Antibody Fv substitutions against a putative quinol monooxygenase

The target is a putative quinol monooxygenase from Mangrovibacterium, possibly one domain of it. The site is formed mainly by a helical stretch and loop near its C-terminus and a loop near its N-terminus.

Target sequence: MINVIATFAVLKEQTDCFLELAEELVNETVKEAGCIEYELIRDQDSRSVFIMVEKWESKEHLDSHSNSDHFRRIIPQISKLVEQEITVRVCNKVF

Starting Fv: VH: DVQLQESGPSLVKPSQTLSLTCSVTGDSKNSDQVSWIRKFPGNRLEYMGYVILGDITNYNPSLKSRISITRDTSKNQYYLDLNSVTTEDTATYYCANFNPKYWGQGTLVTVSA VL: DIVLTQSPATLSVTPGNSVSLSCRASQSIGNMVHWYQQKSHESPRLLIKYASIRESGIPSRFSGSGSGTDFTLSINSVETEDFGMYFCQQDSVDFDTFGGGTKLEIK

Computed backbone of the complex, before any changes:
């Protein structure tokens, strides 16, 4: 089981455009084999900061996701809407 | 801040592969995205392709059969390969980061017999 | 492909006067237009992002406007250091493209 945290510091003026793209990404990603969890959450205090919380059955499933048509089409568009590069942390469960 | 610098040959023969290196220094958090842009004689700019998250590539459809962008994470370097070049590929080549905001100095590559 | 048409190709201006540079997209791209300046022997410099947001460190005499298909870069009271090439770029859908550029030169 692989846990992933991706953080998007979205430009304040681009939040609606980001949310449209992120919703499409979530809708397609939850159909993928090995996708256990794929949820976008929003920082309560920094309202333009969003986090994708992900769980994948295996590294191979995560790798397939990174090579999927929807990921490779949508992520470049999202990358144009952030004020900092997207950060991704691939983690192992500790407990 | 991120600093980018292009390196590679200034002269390439037709039908060969043009290979350039982009060396990225500075804040490592800003090094996961690299773009390659070229400027032709006559001041026309062309977006060639880019990498995000270190390995997600997107290429200009007009170059898709000839272009490859790769990364060496240990050296924080990105590589541009353009296959089967012709004299029409003579240009100043830039690597850049973000939208792009940070640009290298550019390197002139001449394709000539 | 989205074609960006910049006009005029060359714009001659006396320093102190104001100018407007046009960028027209072949289809609606929302506000996904960015403006760059390139002086001789220099790398491009980002001026305006998302049609109207001035990049940090860019003088306030530069401003951008427009949405959809028609975009404008305005330079109030042109200074001698402003002469050079100006490019618009889009990154909405399809692959990123640049306009053909406008050369701003001294009259």

All structures are predicted, and each outcome is computed from them rather than measured. Numbering is sequential along each chain. Binder residues are labelled heavy-chain or light-chain, and unlabelled residues are the target's. Each mutant is made from, and compared with, the best design so far, called the template.

1. Heavy-chain Y50T/L53P replaces two CDR-H2 residues, a tyrosine against target P76 and a leucine against I86 and V88. The mutant is less likely to bind, by the model, and is discarded. It cannot be placed reliably on the target. Proline may distort the loop, but neither substitution is tested alone.

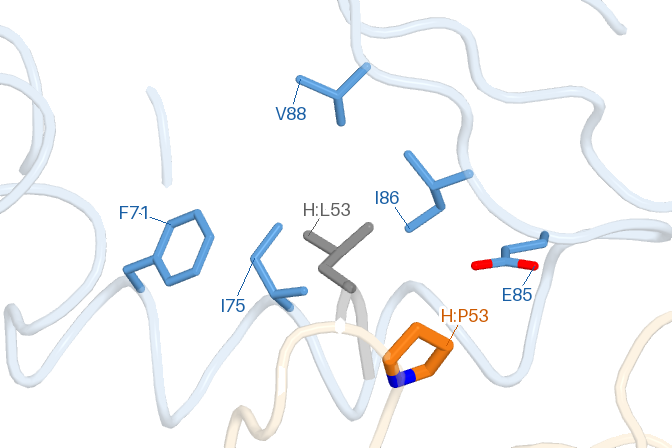
Heavy-chain L53P, with the old side chain gray, the new one orange, and target F71, I75, E85, I86 and V88 blue. The close-ups each come from a single predicted structure, whose polar contacts are dashed; the text counts only contacts that most of the models share.

2. Heavy-chain Q33Y/light-chain I53R changes a CDR-H1 glutamine that touches E85 and shares a backbone hydrogen bond with it, and a CDR-L2 isoleucine resting on E13. The modelled interface improves, and the mutant becomes the template. Tyrosine keeps the E85 contacts, while arginine forms salt bridges with E13 and E83. Matching these acids with a positive charge probably helps, although tyrosine may also contribute.

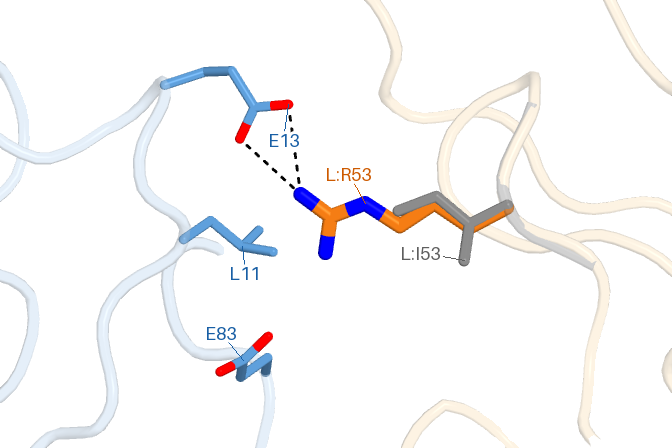
Light-chain I53R near target L11, E13 and E83, with the old binder laid onto the new pose.

3. Heavy-chain D55V/light-chain D91N removes a CDR-H2 aspartate salt-bridged to R72 and a CDR-L3 aspartate that grazes K80. The pair is predicted to stabilize the complex and is carried forward. A backbone hydrogen bond to R72 replaces the salt bridge, and asparagine remains marginal to K80. These contacts do not readily explain the gain, though neutral side chains may shed water more easily on binding.

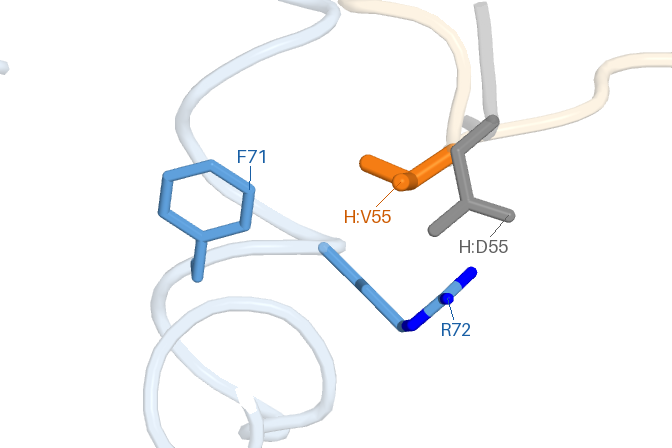
Heavy-chain D55V with target F71 and R72.

4. Heavy-chain Y50D/F98Y alters the CDR-H2 tyrosine, now just brushing K80, and a CDR-H3 phenylalanine lying against V82, Q84 and E85. The predicted effect is strongly negative, so the template stands. Aspartate finds no lasting contact, and the new tyrosine hydrogen-bonds to the S79 backbone but loses V82. Added polarity at either position could be responsible.

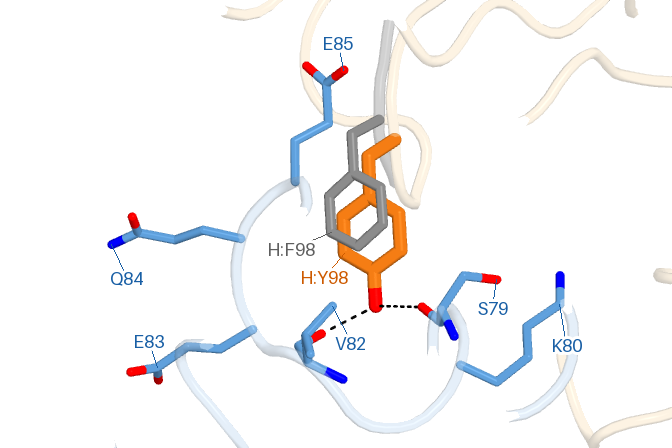
Heavy-chain F98Y with target S79, K80 and V82 to E85.

5. Heavy-chain D32R reverses the charge of a CDR-H1 residue that has a backbone hydrogen bond to E85 and holds its carboxylate near that glutamate. The substitution is predicted to improve binding and joins the template. The backbone bond persists, and heavy-chain S31 gains a hydrogen bond to E85. Arginine forms no salt bridge, so relief of repulsion is the likelier explanation.

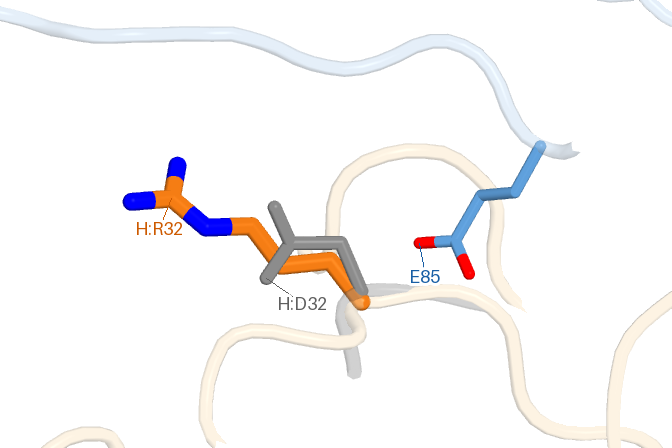
Heavy-chain D32R beside target E85.

6. Heavy-chain F98W enlarges the ring that lies along the target loop from V82 to E85. The modelled interface deteriorates, and phenylalanine stays. Tryptophan touches the same residues, and heavy-chain L53 additionally reaches I75, so lost contacts cannot explain the result. The larger ring may fit the loop less comfortably.

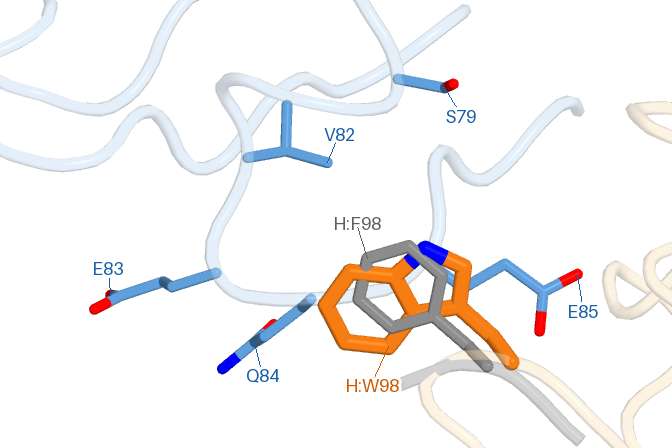
Heavy-chain F98W with target S79 and V82 to E85.

7. Heavy-chain L53F/light-chain R53L exchanges a leucine touching I86 and the arginine paired with E83. By the model, this mutant is much less likely to bind, and it is dropped. Phenylalanine spreads across F71, I75, I86 and V88, but the new leucine has no consistent partner. The lost salt bridge plausibly outweighs the extra hydrophobic contact, though crowding by phenylalanine is also possible.

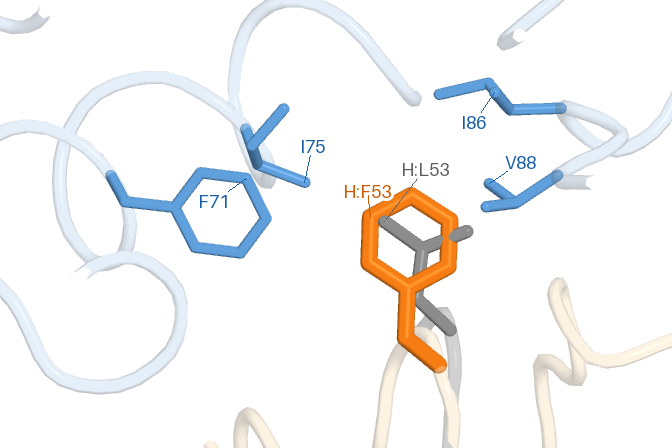
Heavy-chain L53F among target F71, I75, I86 and V88.

8. Heavy-chain F98L/light-chain R53F replaces the ring along V82 to E85 and the arginine bridging to E83. Together they are predicted to destabilize the complex severely, and neither is kept. Leucine only skims S79, phenylalanine scarcely reaches E13, and heavy-chain S31 and Y33 lose their hydrogen bonds to E85. New light-chain contacts with Q14 and K80 apparently cannot make up for losing both ring packing and charge pairing.

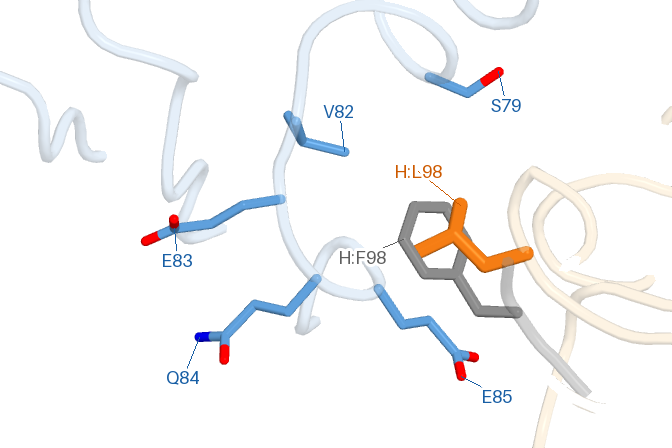
Heavy-chain F98L with target S79 and V82 to E85.

9. Heavy-chain S31R/R32K changes neighbouring CDR-H1 residues that hydrogen-bond to E85, the second through a backbone bond. Predicted binding is essentially unchanged, and the template is retained. Lysine preserves the backbone bond, while the new arginine hardly meets E85. Heavy-chain K29 now touches the like-charged target R89. Further positive charge here seems to offer no net benefit.

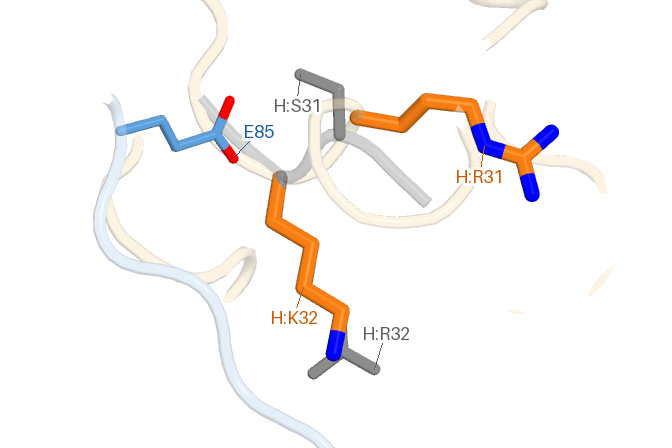
Heavy-chain S31R/R32K beside target E85.

10. Heavy-chain Y50I puts a branched aliphatic residue in place of the tyrosine that brushes K80. This is predicted to impair binding and is not adopted. Isoleucine makes no stable contact, heavy-chain R32 and Y33 lose their backbone bonds to E85, and heavy-chain I52 leaves S79. The effect is probably indirect, through the positioning of nearby loops.

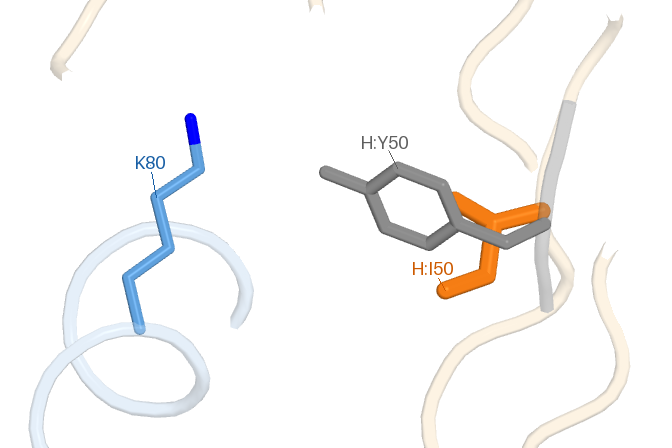
Heavy-chain Y50I with target K80.

11. Heavy-chain Y33N shrinks the residue that rests on E85 and shares a backbone hydrogen bond with it. The predicted effect is negative, so tyrosine remains. Asparagine still touches and hydrogen-bonds to E85, but the backbone bond disappears, as does the salt bridge from light-chain D96 to target K80. The larger residue may help maintain a pose that permits both.

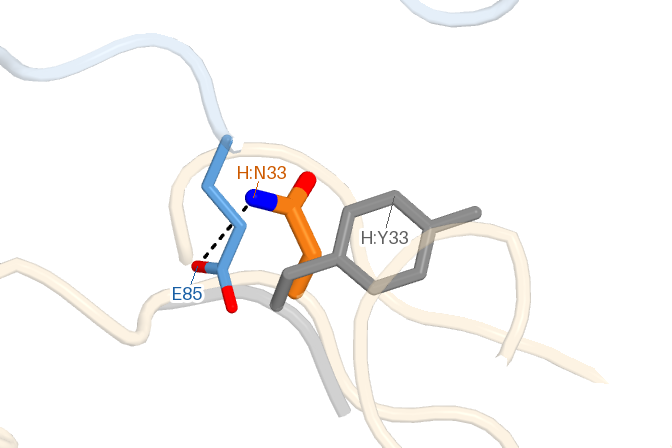
Heavy-chain Y33N beside target E85.

12. Heavy-chain Y50S/N58T alters CDR-H2 residues in glancing contact with K80 and P76, respectively. The mutant is about as likely to bind as the template, by the model, and does not replace it. Neither new residue engages the target steadily. Among other shifts, heavy-chain N97 gains a hydrogen bond to E85 as heavy-chain S31 loses its own, so gains and losses may cancel. Tyrosine appears dispensable in this combination.

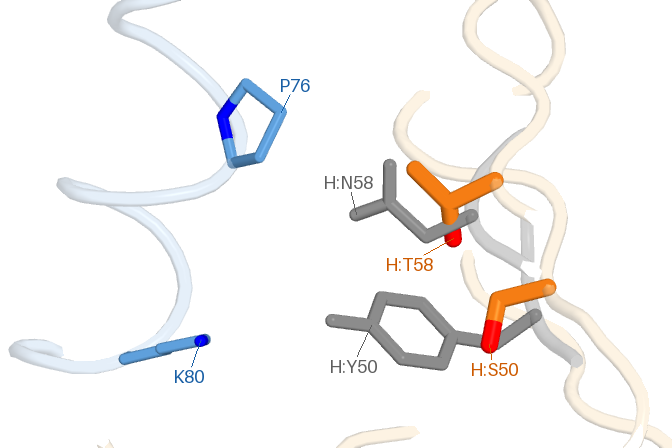
Heavy-chain Y50S/N58T with target P76 and K80.

13. Heavy-chain I56V/N58V replaces a CDR-H2 isoleucine touching F71, R72, I75 and P76, and the asparagine at the edge of P76. The modelled interface improves, and both substitutions enter the template. Heavy-chain V56 gives up only I75, which heavy-chain I52 takes over, and heavy-chain V58 settles against P76. Better nonpolar coverage of the helix is a plausible cause, but the two contributions cannot be separated.

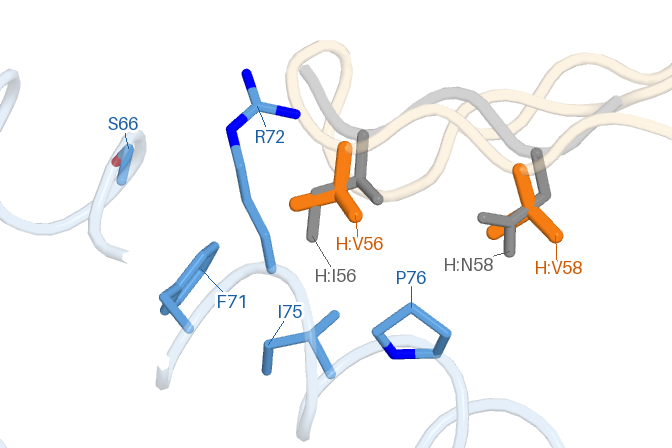
Heavy-chain I56V/N58V with target S66, F71, R72, I75 and P76.

14. Heavy-chain S31G/F98Y removes the serine hydrogen-bonded to E85 and adds a hydroxyl to the ring along V82 to E85. The pair is predicted to destabilize the complex and is set aside. Glycine retains little contact with E85. Tyrosine hydrogen-bonds to the backbone of S79 and V82 but loses packing against V82 and E83. The new bonds seem not to repay these losses.

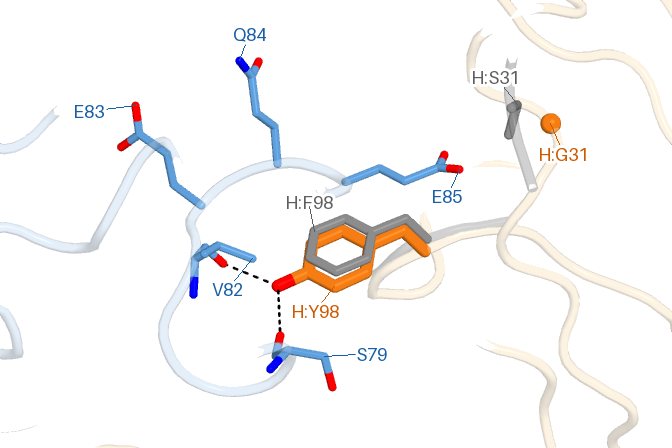
Heavy-chain S31G/F98Y with target S79 and V82 to E85.

15. Heavy-chain R32K/light-chain M32V changes the arginine with a backbone bond to E85 and a CDR-L1 methionine touching L11. The predicted effect is roughly neutral, leaving the template in place. Lysine keeps the backbone bond, while valine loses L11. This suggests that either basic residue serves and that the methionine contact matters little.

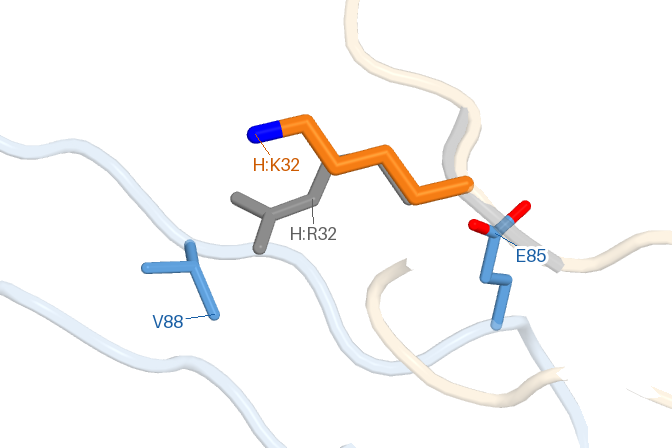
Heavy-chain R32K with target E85 and V88.

The best design is mutant 13, which carries heavy-chain D32R/Q33Y/D55V/I56V/N58V and light-chain I53R/D91N. Its interface is confidently predicted, and by the model it is far more likely to bind than the starting Fv.

Final Fv: VH: DVQLQESGPSLVKPSQTLSLTCSVTGDSKNSRYVSWIRKFPGNRLEYMGYVILGVVTVYNPSLKSRISITRDTSKNQYYLDLNSVTTEDTATYYCANFNPKYWGQGTLVTVSA VL: DIVLTQSPATLSVTPGNSVSLSCRASQSIGNMVHWYQQKSHESPRLLIKYASRRESGIPSRFSGSGSGTDFTLSINSVETEDFGMYFCQQNSVDFDTFGGGTKLEIK

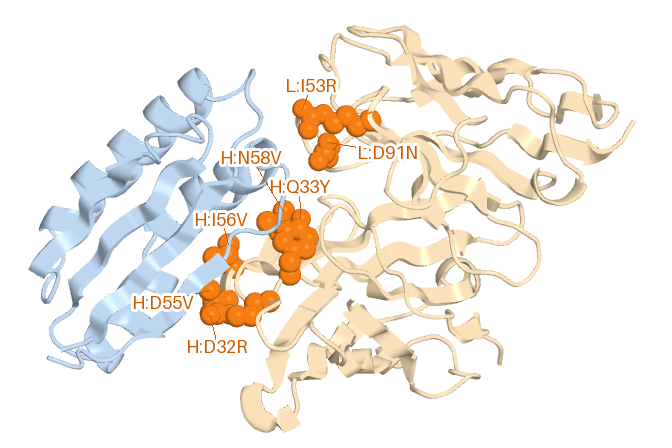
The final complex, with the target pale blue, the binder pale orange and side chains that differ from the start as orange spheres.

The predictions favor a binder that complements the acidic target loop from V82 to E85. This means phenylalanine at heavy-chain 98, a basic residue rather than aspartate at heavy-chain 32, and tyrosine rather than asparagine at heavy-chain 33. Paired substitutions also support arginine at light-chain 53, opposite E83. Along the target helix and nearby I86 and V88, the favored design uses aliphatic residues at heavy-chain 52, 53, 55, 56 and 58, while K80 meets light-chain D96 and a neutral light-chain N91.

The predictions disfavor tryptophan at heavy-chain 98 and isoleucine at heavy-chain 50, where tyrosine is the safe choice. On paired evidence only, they also argue against tyrosine or leucine at heavy-chain 98, aspartate or threonine at heavy-chain 50, proline or phenylalanine at heavy-chain 53, and hydrophobic residues at light-chain 53.